User: What is the target, and which part of it does the binder cover?

Expert: It is bacterial inosine-5'-monophosphate dehydrogenase, an enzyme of guanine nucleotide synthesis. The site is mostly helical, with hydrophobic patches beside a cluster of arginines. All structures and binding outcomes described here come from computation, not experiment.

User: Here are the sequences.

Target: MKTVAQILKSKPVDTVYKVRPSDSVLDALTLMAEARIGAVLVSEDDRAIVGIFTERDYARKVALMGRTSVDTPVRDVMTSAVRYVSPEQTNEECMTLMTQHRIRHLPVMKDGELVGLLSIGDLVKAIITEQQFTIDQLENYIMGGSAALVGTSPSRPS

Starting minibinder, 63 residues: DDADEDRELFEAVVDRYERDGAVDDDHRRRIERVRRNPGVFNSAAYVRFYAAFDKYKIRRRRR

Here is the predicted structure of the unmutated complex.
């Protein structure tokens, strides 16, 4: 069972992408597409998070409402009721929050500062990786005893 | 569930762009690719599709 801190450390990219509330939806959407992420955080001048803008926000509040991305500020369409977690919380607690609130992203805050962003994909990957490691450890324990008797099992654990 | 909701939103956006006459053959190929692989655990697929179509919509409005 991994903590949020451990999951963040294992991510290949530790950049947290942000836009300002006054930035356009086009700016946010372009950044999200280039970074290949489904959400960006919304904050003013290195201050606390005031919202999150997601691909669902784009679809529901911009595309389907006939708004223009270039003329719409992010603050008009972002999700302002942001739920966050701390680095000490567990993967399982984060999955529960995402399921209960039907959200797919959780900002990570430590001492009032943003230190990362978790997606549901990050949590799922962490769960799969942990289960695979446990399976490998059990297989090594079982095969290690047998390998001593066999002597030449190249199919062993690699 | 959430994966079904994402698909419904995607299809609604596609329908809107088609009604606006904004879909060419390249966009149809992109639409088909998303339909085959909706990216249930990777919202990046939807975001890249939305960004490509949004840029096209902007260009048409400037004309």

How do they fit together?

Expert: The binder uses its first and third helices. On the first, Asp2, Glu5 and Asp6 pair with arginines among the target's Arg56, Arg60 and Arg104, while Leu9, Ala12 and Val13 cover the target's stretch from Ala59 to Leu64. The third lies across the target's Leu29, Ala33, Glu55 and Tyr58. This design is the first reference, and any variant that scores above the reference replaces it.

User: What happens if the binder takes Ala3 to Gly, Tyr17 to Phe and Tyr50 to Arg?

Expert: The variant scores far below the reference, and no reliable complex is predicted. Tyr50 ordinarily rests against the target's Glu55, Tyr58 and Ala59, and a flexible cation may fill that space poorly. Phe17 also lacks the hydroxyl that bonds to the target's Tyr58, and glycine can weaken a helix, so the cause is uncertain.

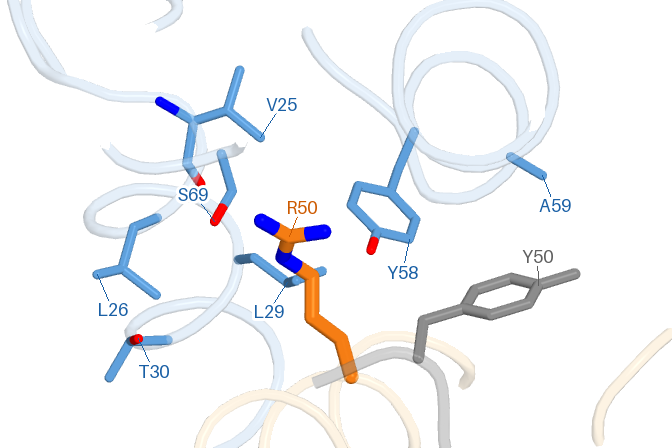
Tyr50 to Arg, laid onto the earlier pose near the target's Leu29, Tyr58 and Ala59, with the old side chain gray, the new one orange and target residues blue. Each close-up shows one of several predicted models, with close polar atoms joined by dashes; the discussion ignores those that don't recur across predictions.

User: And Asp2 to Tyr, Asp6 to Tyr, Val13 to His and Ser43 to Asn?

Expert: This also falls far below, without a dependable pose. The tyrosines cannot reproduce the aspartates' salt bridges to the target's Arg56 and Arg104. His13 puts a polar ring where valine meets the target's Ala59, Ala63 and Leu64. Either change could hurt, while Ser43 has little contact to lose.

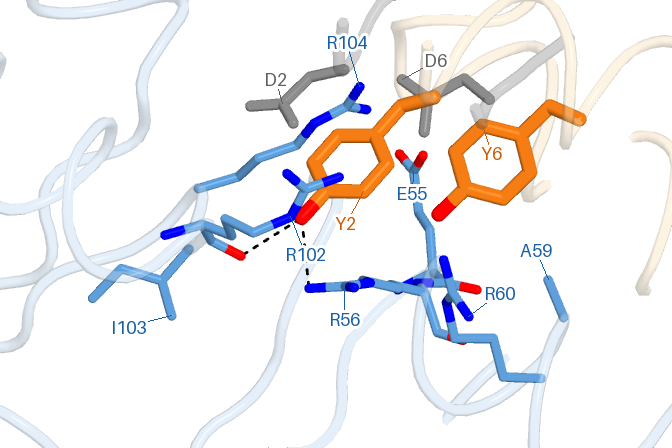
Asp2 to Tyr and Asp6 to Tyr beside the target's Arg56, Arg102 and Arg104.

User: What about Ser43 to Pro, Tyr46 to Arg and Arg48 to Gln?

Expert: That scores above the reference and takes its place. Pro43 settles against the target's Gly38, which serine only grazes. Arg46 turns a marginal contact with the target's Glu55 into a salt bridge, though it lies near the target's Arg104. Gln48 removes a positive charge from beside the target's Arg36 and hydrogen-bonds to the backbone of its Ala33. Better charge matching plausibly contributes, outweighing the loss of Tyr17's hydrogen bond, but no substitution is isolated.

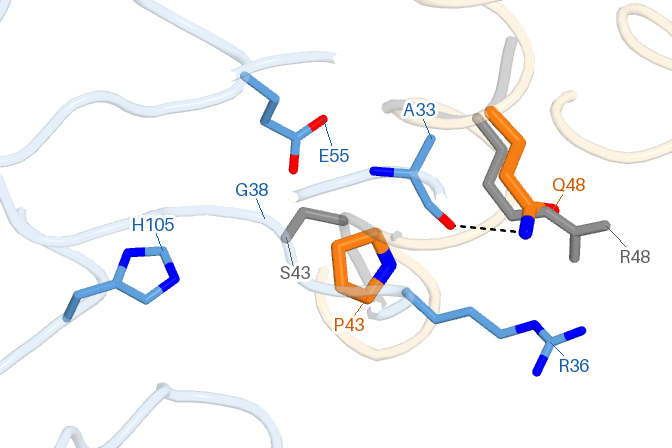
Arg48 to Gln and Ser43 to Pro with the target's Ala33, Arg36 and Gly38.

User: With those carried forward, how do Val40 to Trp, Tyr50 to Ile, Phe53 to Tyr and Lys55 to Asn fare?

Expert: They score far below the new reference, leaving the placement unresolved. Isoleucine is hydrophobic but lacks Tyr50's broad ring, and tryptophan may crowd the spot where Val40 touches the target's Arg104. The binder's Phe53 and Lys55 hardly reach the target.

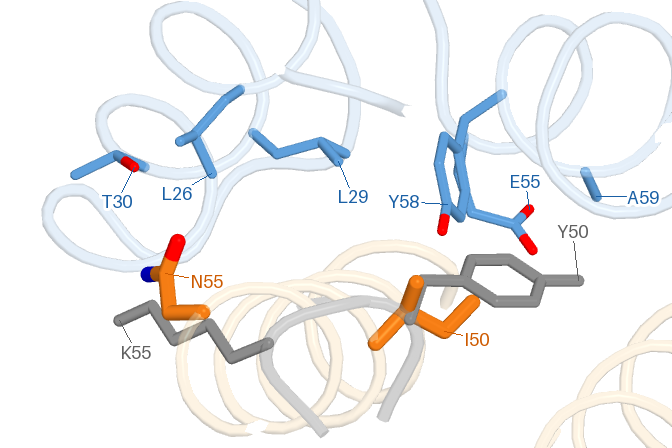
Tyr50 to Ile and Lys55 to Asn near the target's Thr30, Glu55, Tyr58 and Ala59.

User: Next are Asp2 to Pro, Asp6 to Glu, Phe53 to Tyr and Asp54 to Val.

Expert: The score is far below the reference, with no trustworthy pose. Valine cannot make Asp54's hydrogen bonds to the target's Tyr58 and Ser69. Proline removes Asp2's pairing with the target's Arg56 and Arg102, and Glu6 keeps its charge but changes its reach. These effects cannot be separated.

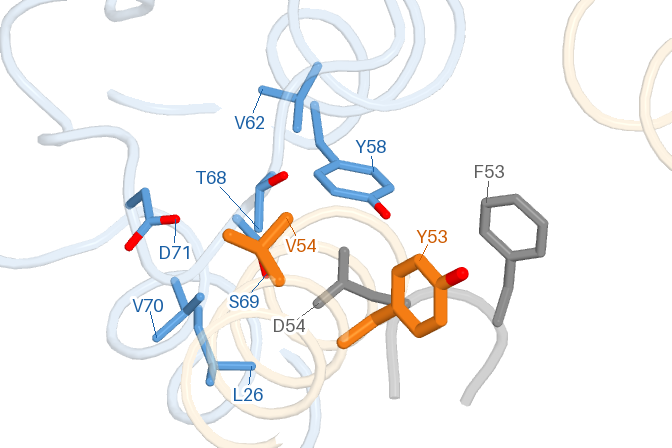
Asp54 to Val and Phe53 to Tyr, overlaid on the earlier pose by the target's Tyr58 and Ser69.

User: What follows from Asp6 to Gln, Ala12 to Ser, Tyr50 to Gln and Ala51 to Gln?

Expert: A score far below the reference, and no convincing complex. Gln6 gives up the charge that attracts the target's Arg56 and Arg104. The others put polar groups where the binder covers the target's Leu64, Tyr58 and Leu29, probably a poor match for those surfaces.

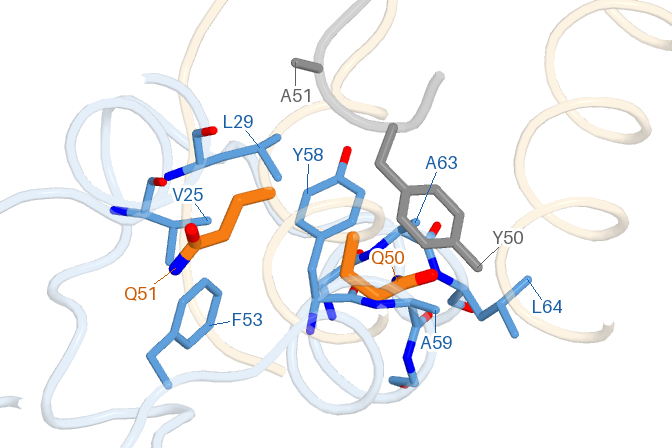
Tyr50 to Gln and Ala51 to Gln, placed on the earlier pose near the target's Leu29, Tyr58 and Ala59.

User: And Val13 to Phe, Pro43 to Lys and Asp54 to Thr?

Expert: This variant lands far below too, its pose uncertain. Phenylalanine, like histidine earlier, may be too bulky for Val13's place. Lysine replaces the compact proline against the target's Gly38, and threonine may not bridge the target's Tyr58 and Ser69 as aspartate does.

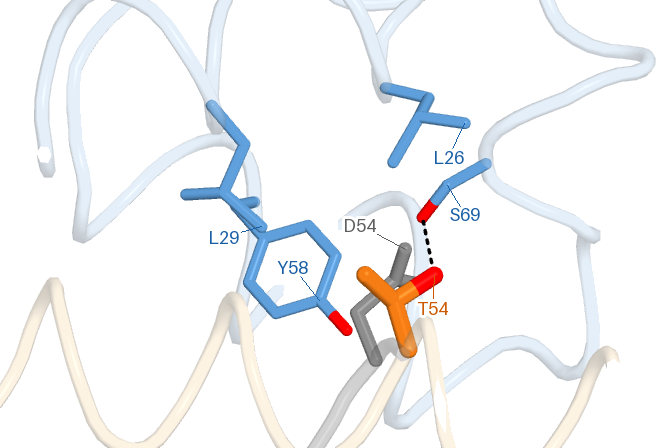
Asp54 to Thr beside the target's Leu29, Tyr58 and Ser69.

User: How about Asp1 to Ser, Ala3 to Leu, Arg16 to Lys and Tyr17 to Phe?

Expert: It scores above the reference and becomes the new one. Tyr17 has no steady contact in the outgoing reference, whereas Phe17 nestles against the target's Tyr58 and Ala63. Lys16 still leans on the target's Leu64 but loses arginine's hydrogen bonds to the target backbone. Ser1 and Leu3 make no lasting contact. Asp2's bridge to the target's Arg56 and Tyr50's contact with its Glu55 also disappear. The new aromatic packing may explain the gain, and Phe17 alone seems unlikely to account for the first variant's result.

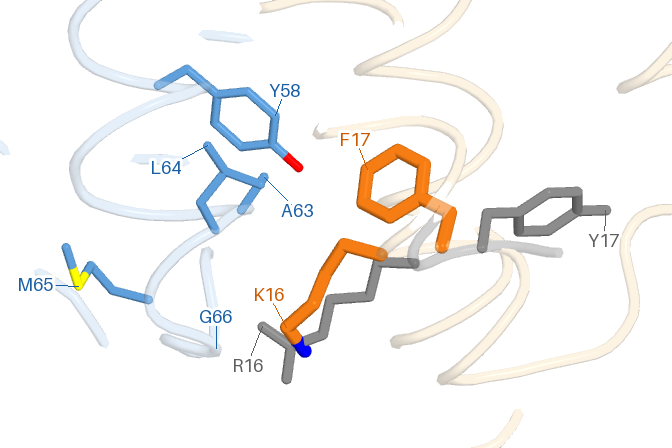
Arg16 to Lys and Tyr17 to Phe with the target's Tyr58, Ala63 and Leu64.

User: From there, what do Leu9 to Asp, Phe41 to Tyr, Lys55 to Arg and Arg63 to Gln do?

Expert: They score about level with the reference, which stays. Leu9 lies against the target's Arg56, Ala59 and Arg60; aspartate keeps only Arg60 but forms a salt bridge with it. Tyr41 loses phenylalanine's contact with the target's Val124, Arg55 gains a hydrogen bond to its Thr30, and Gln63 stays clear. Polar gains may offset the lost packing.

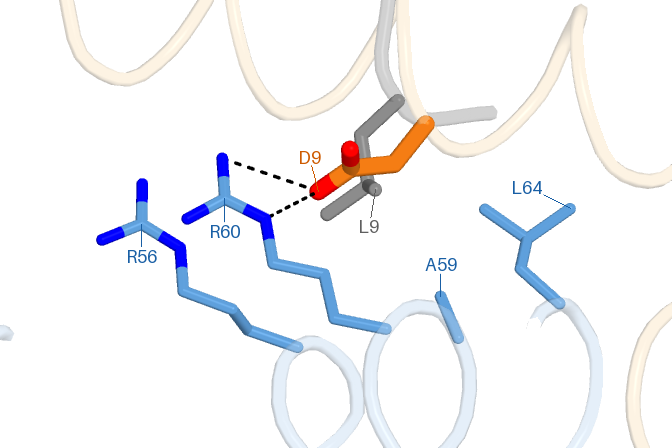
Leu9 to Asp among the target's Arg56, Ala59 and Arg60.

User: And Asp2 to Ser, Phe17 to Tyr, Val40 to Leu and Arg46 to Tyr?

Expert: That combination scores below the reference. Ser2 keeps a backbone hydrogen bond with the target's Arg104 but loses the salt bridge to its Arg102, and Tyr46 gives up the bridge to the target's Glu55. Tyr17 hydrogen-bonds to the target's Tyr58, while Leu40 makes no steady contact. The lost charge pairs are a plausible cause.

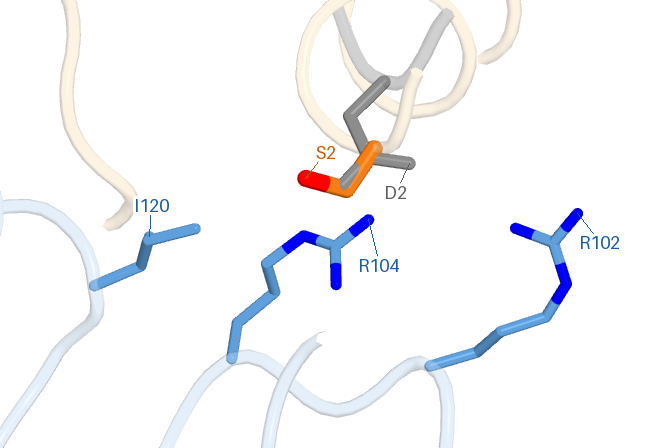
Asp2 to Ser near the target's Arg102 and Arg104.

User: What of Asp2 to Ala, Leu9 to Met and Asp54 to Met?

Expert: The result is below the reference. Ala2 merely brushes the target's Arg104. Met9 loses contact with the target's Arg60, as does Glu5's salt bridge. Met54 touches the target's Ser69 but no longer hydrogen-bonds to it or to Tyr58. Stripping polar contacts from both helices probably costs the score.

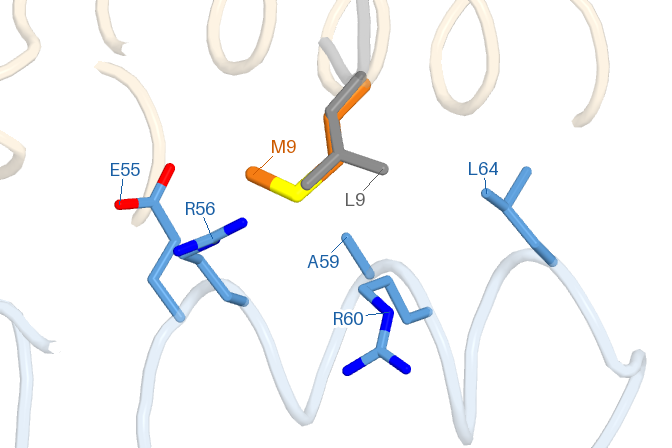
Leu9 to Met beside the target's Arg56, Ala59 and Arg60.

User: How do Asp2 to Asn, Lys16 to Met, Phe17 to Tyr and Arg61 to Glu compare?

Expert: They score much the same as the reference and are not kept. Asn2 retains the backbone bond with the target's Arg104 without a salt bridge, so charge here seems dispensable. Tyr17 loses the ring's contacts, and Glu61 loses the hydrogen bond to the target's Thr68. Met16 covers the target's Ala63 as well as Leu64, which may compensate.

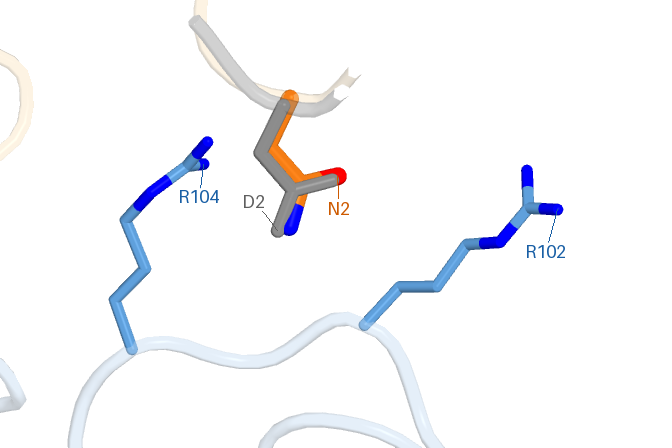
Asp2 to Asn next to the target's Arg102 and Arg104.

User: And Leu9 to Tyr, Lys16 to His and Arg61 to Tyr?

Expert: These score below the reference. Tyr9 reaches the target's Leu64 but leaves its Ala59, and Glu5's bridge to the target's Arg60 disappears, as with Met9. His16 only skims the target, Phe17 slips off the target's Ala63, and Tyr61 has no stable contact. The first helix seems to fit less well.

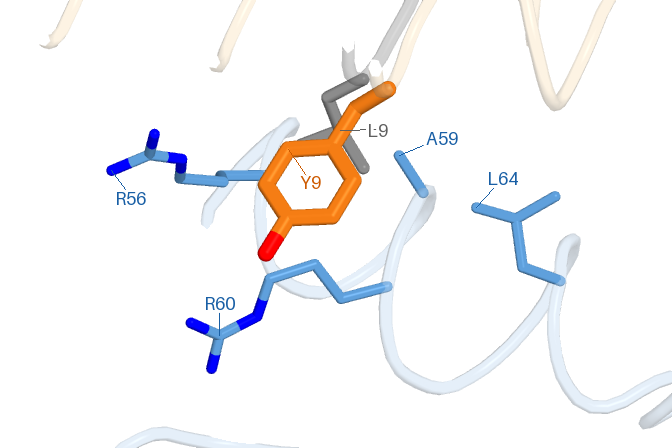
Leu9 to Tyr with the target's Arg56, Ala59, Arg60 and Leu64.

User: What happens with Lys16 to Gln, Asp54 to Ser, Arg61 to Leu and Arg63 to Ala?

Expert: The variant scores below the reference. Ser54 still bonds to the target's Ser69 but loses its Tyr58 and Leu29, probably for lack of reach. Gln16 scarcely meets the target's Leu64, and Leu61 and Ala63 of the binder make no steady contacts.

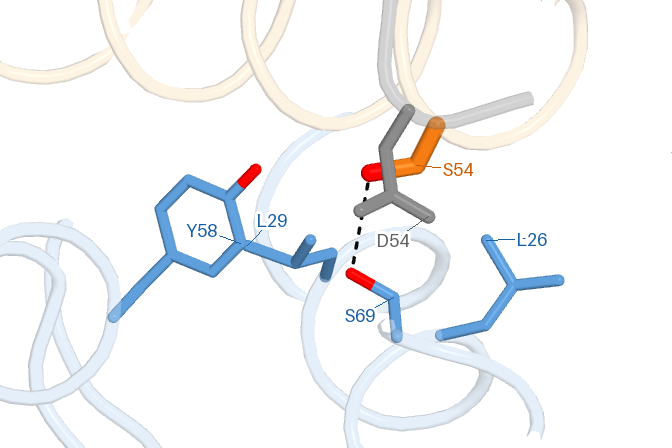
Asp54 to Ser near the target's Leu29, Tyr58 and Ser69.

User: Now Glu5 to Asp, Asp6 to His, Ala12 to Ile and Tyr50 to Met?

Expert: Their score sits far below the reference, and no pose is reliable. Glu5 now pairs with the target's Arg56, Arg60 and Arg102, which a shorter acid may not span. His6 removes the acid facing the target's Arg104, Ile12 adds bulk against its Leu64, and Met50 takes the ring away from its Leu29 and Tyr58. Any of these could contribute.

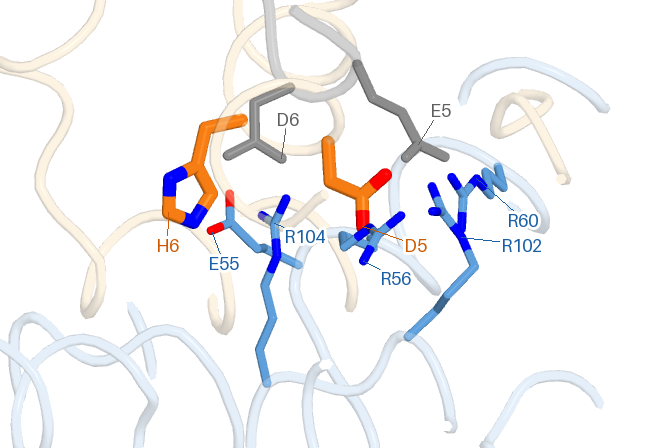
Glu5 to Asp and Asp6 to His, superimposed on the earlier pose by the target's Arg56, Arg60, Arg102 and Arg104.

User: And Val40 to Gln, Asp54 to Gln and Arg61 to Tyr?

Expert: This scores on a par with the reference, which remains. Gln54 preserves the hydrogen bonds to the target's Tyr58 and Ser69, suggesting that they matter more than the charge. Gln40 and Tyr61 make no lasting contacts, so Arg61's bond to the target's Thr68 looks expendable.

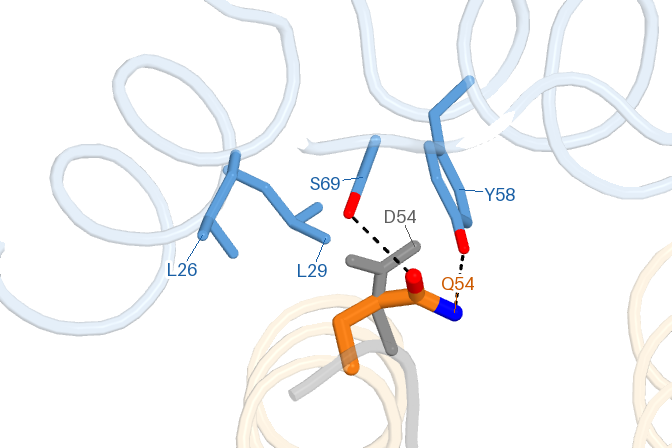
Asp54 to Gln beside the target's Tyr58 and Ser69.

User: What about Asp6 to Lys, Leu9 to Arg, Tyr50 to Phe and Asp54 to Glu?

Expert: It scores far below the reference, with no credible pose. Lys6 and Arg9 bring positive charges to the target's arginine cluster, where repulsion is likely. That obscures whether the milder Phe50 and Glu54, both facing the target's Leu29 and Tyr58, would be tolerated alone.

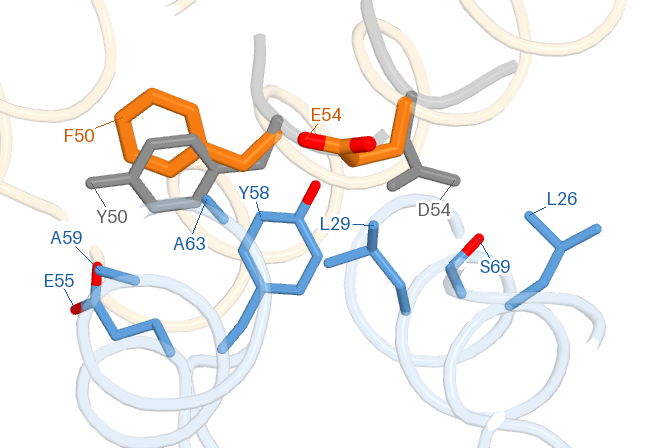
Asp54 to Glu and Tyr50 to Phe, set on the earlier pose near the target's Leu29, Tyr58 and Ser69.

User: Which design comes out best overall?

Expert: The one combining Ser43 to Pro, Tyr46 to Arg and Arg48 to Gln with Asp1 to Ser, Ala3 to Leu, Arg16 to Lys and Tyr17 to Phe. It scores far above the start, with a confidently predicted interface.

Final design: SDLDEDRELFEAVVDKFERDGAVDDDHRRRIERVRRNPGVFNPAARVQFYAAFDKYKIRRRRR

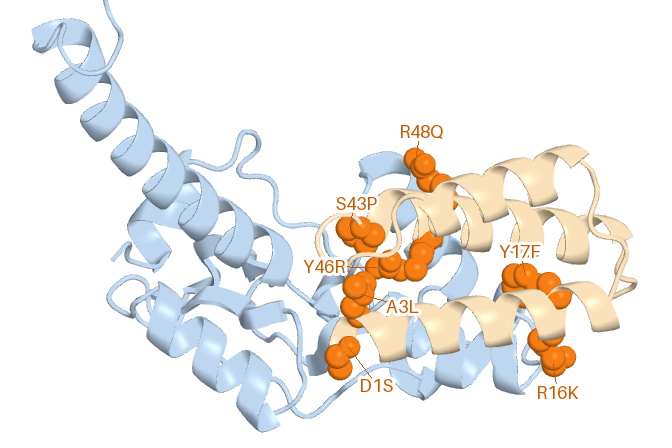
The whole final complex, with the target pale blue, the binder pale orange and side chains that differ from the start as orange spheres.

User: So what does this target want from a binder?

Expert: The predictions favor acids, Glu5 and Asp6, facing the target's arginines, with aspartate or asparagine at binder position 2. Its patch from Ala59 to Leu64 suits compact Ala12 and Val13, flanked by Phe17 and by lysine or methionine at 16. Binder position 9 takes leucine, or apparently aspartate.

On the third helix, they favor Pro43 against the target's Gly38, Arg46 paired with its Glu55, and Val47 and neutral Gln48 by its Ala33. Tyr50 and Ala51 cover the target's Leu29, and position 54 needs a side chain that bonds to both its Tyr58 and Ser69, as aspartate and glutamine do.

Avoid adding positive charge at binder positions 6 and 9, or bulky rings at 9 and 13. Every variant replacing Asp6, Val13 or Tyr50 scores far below its reference, so these look safest left alone, although each was only changed alongside other residues.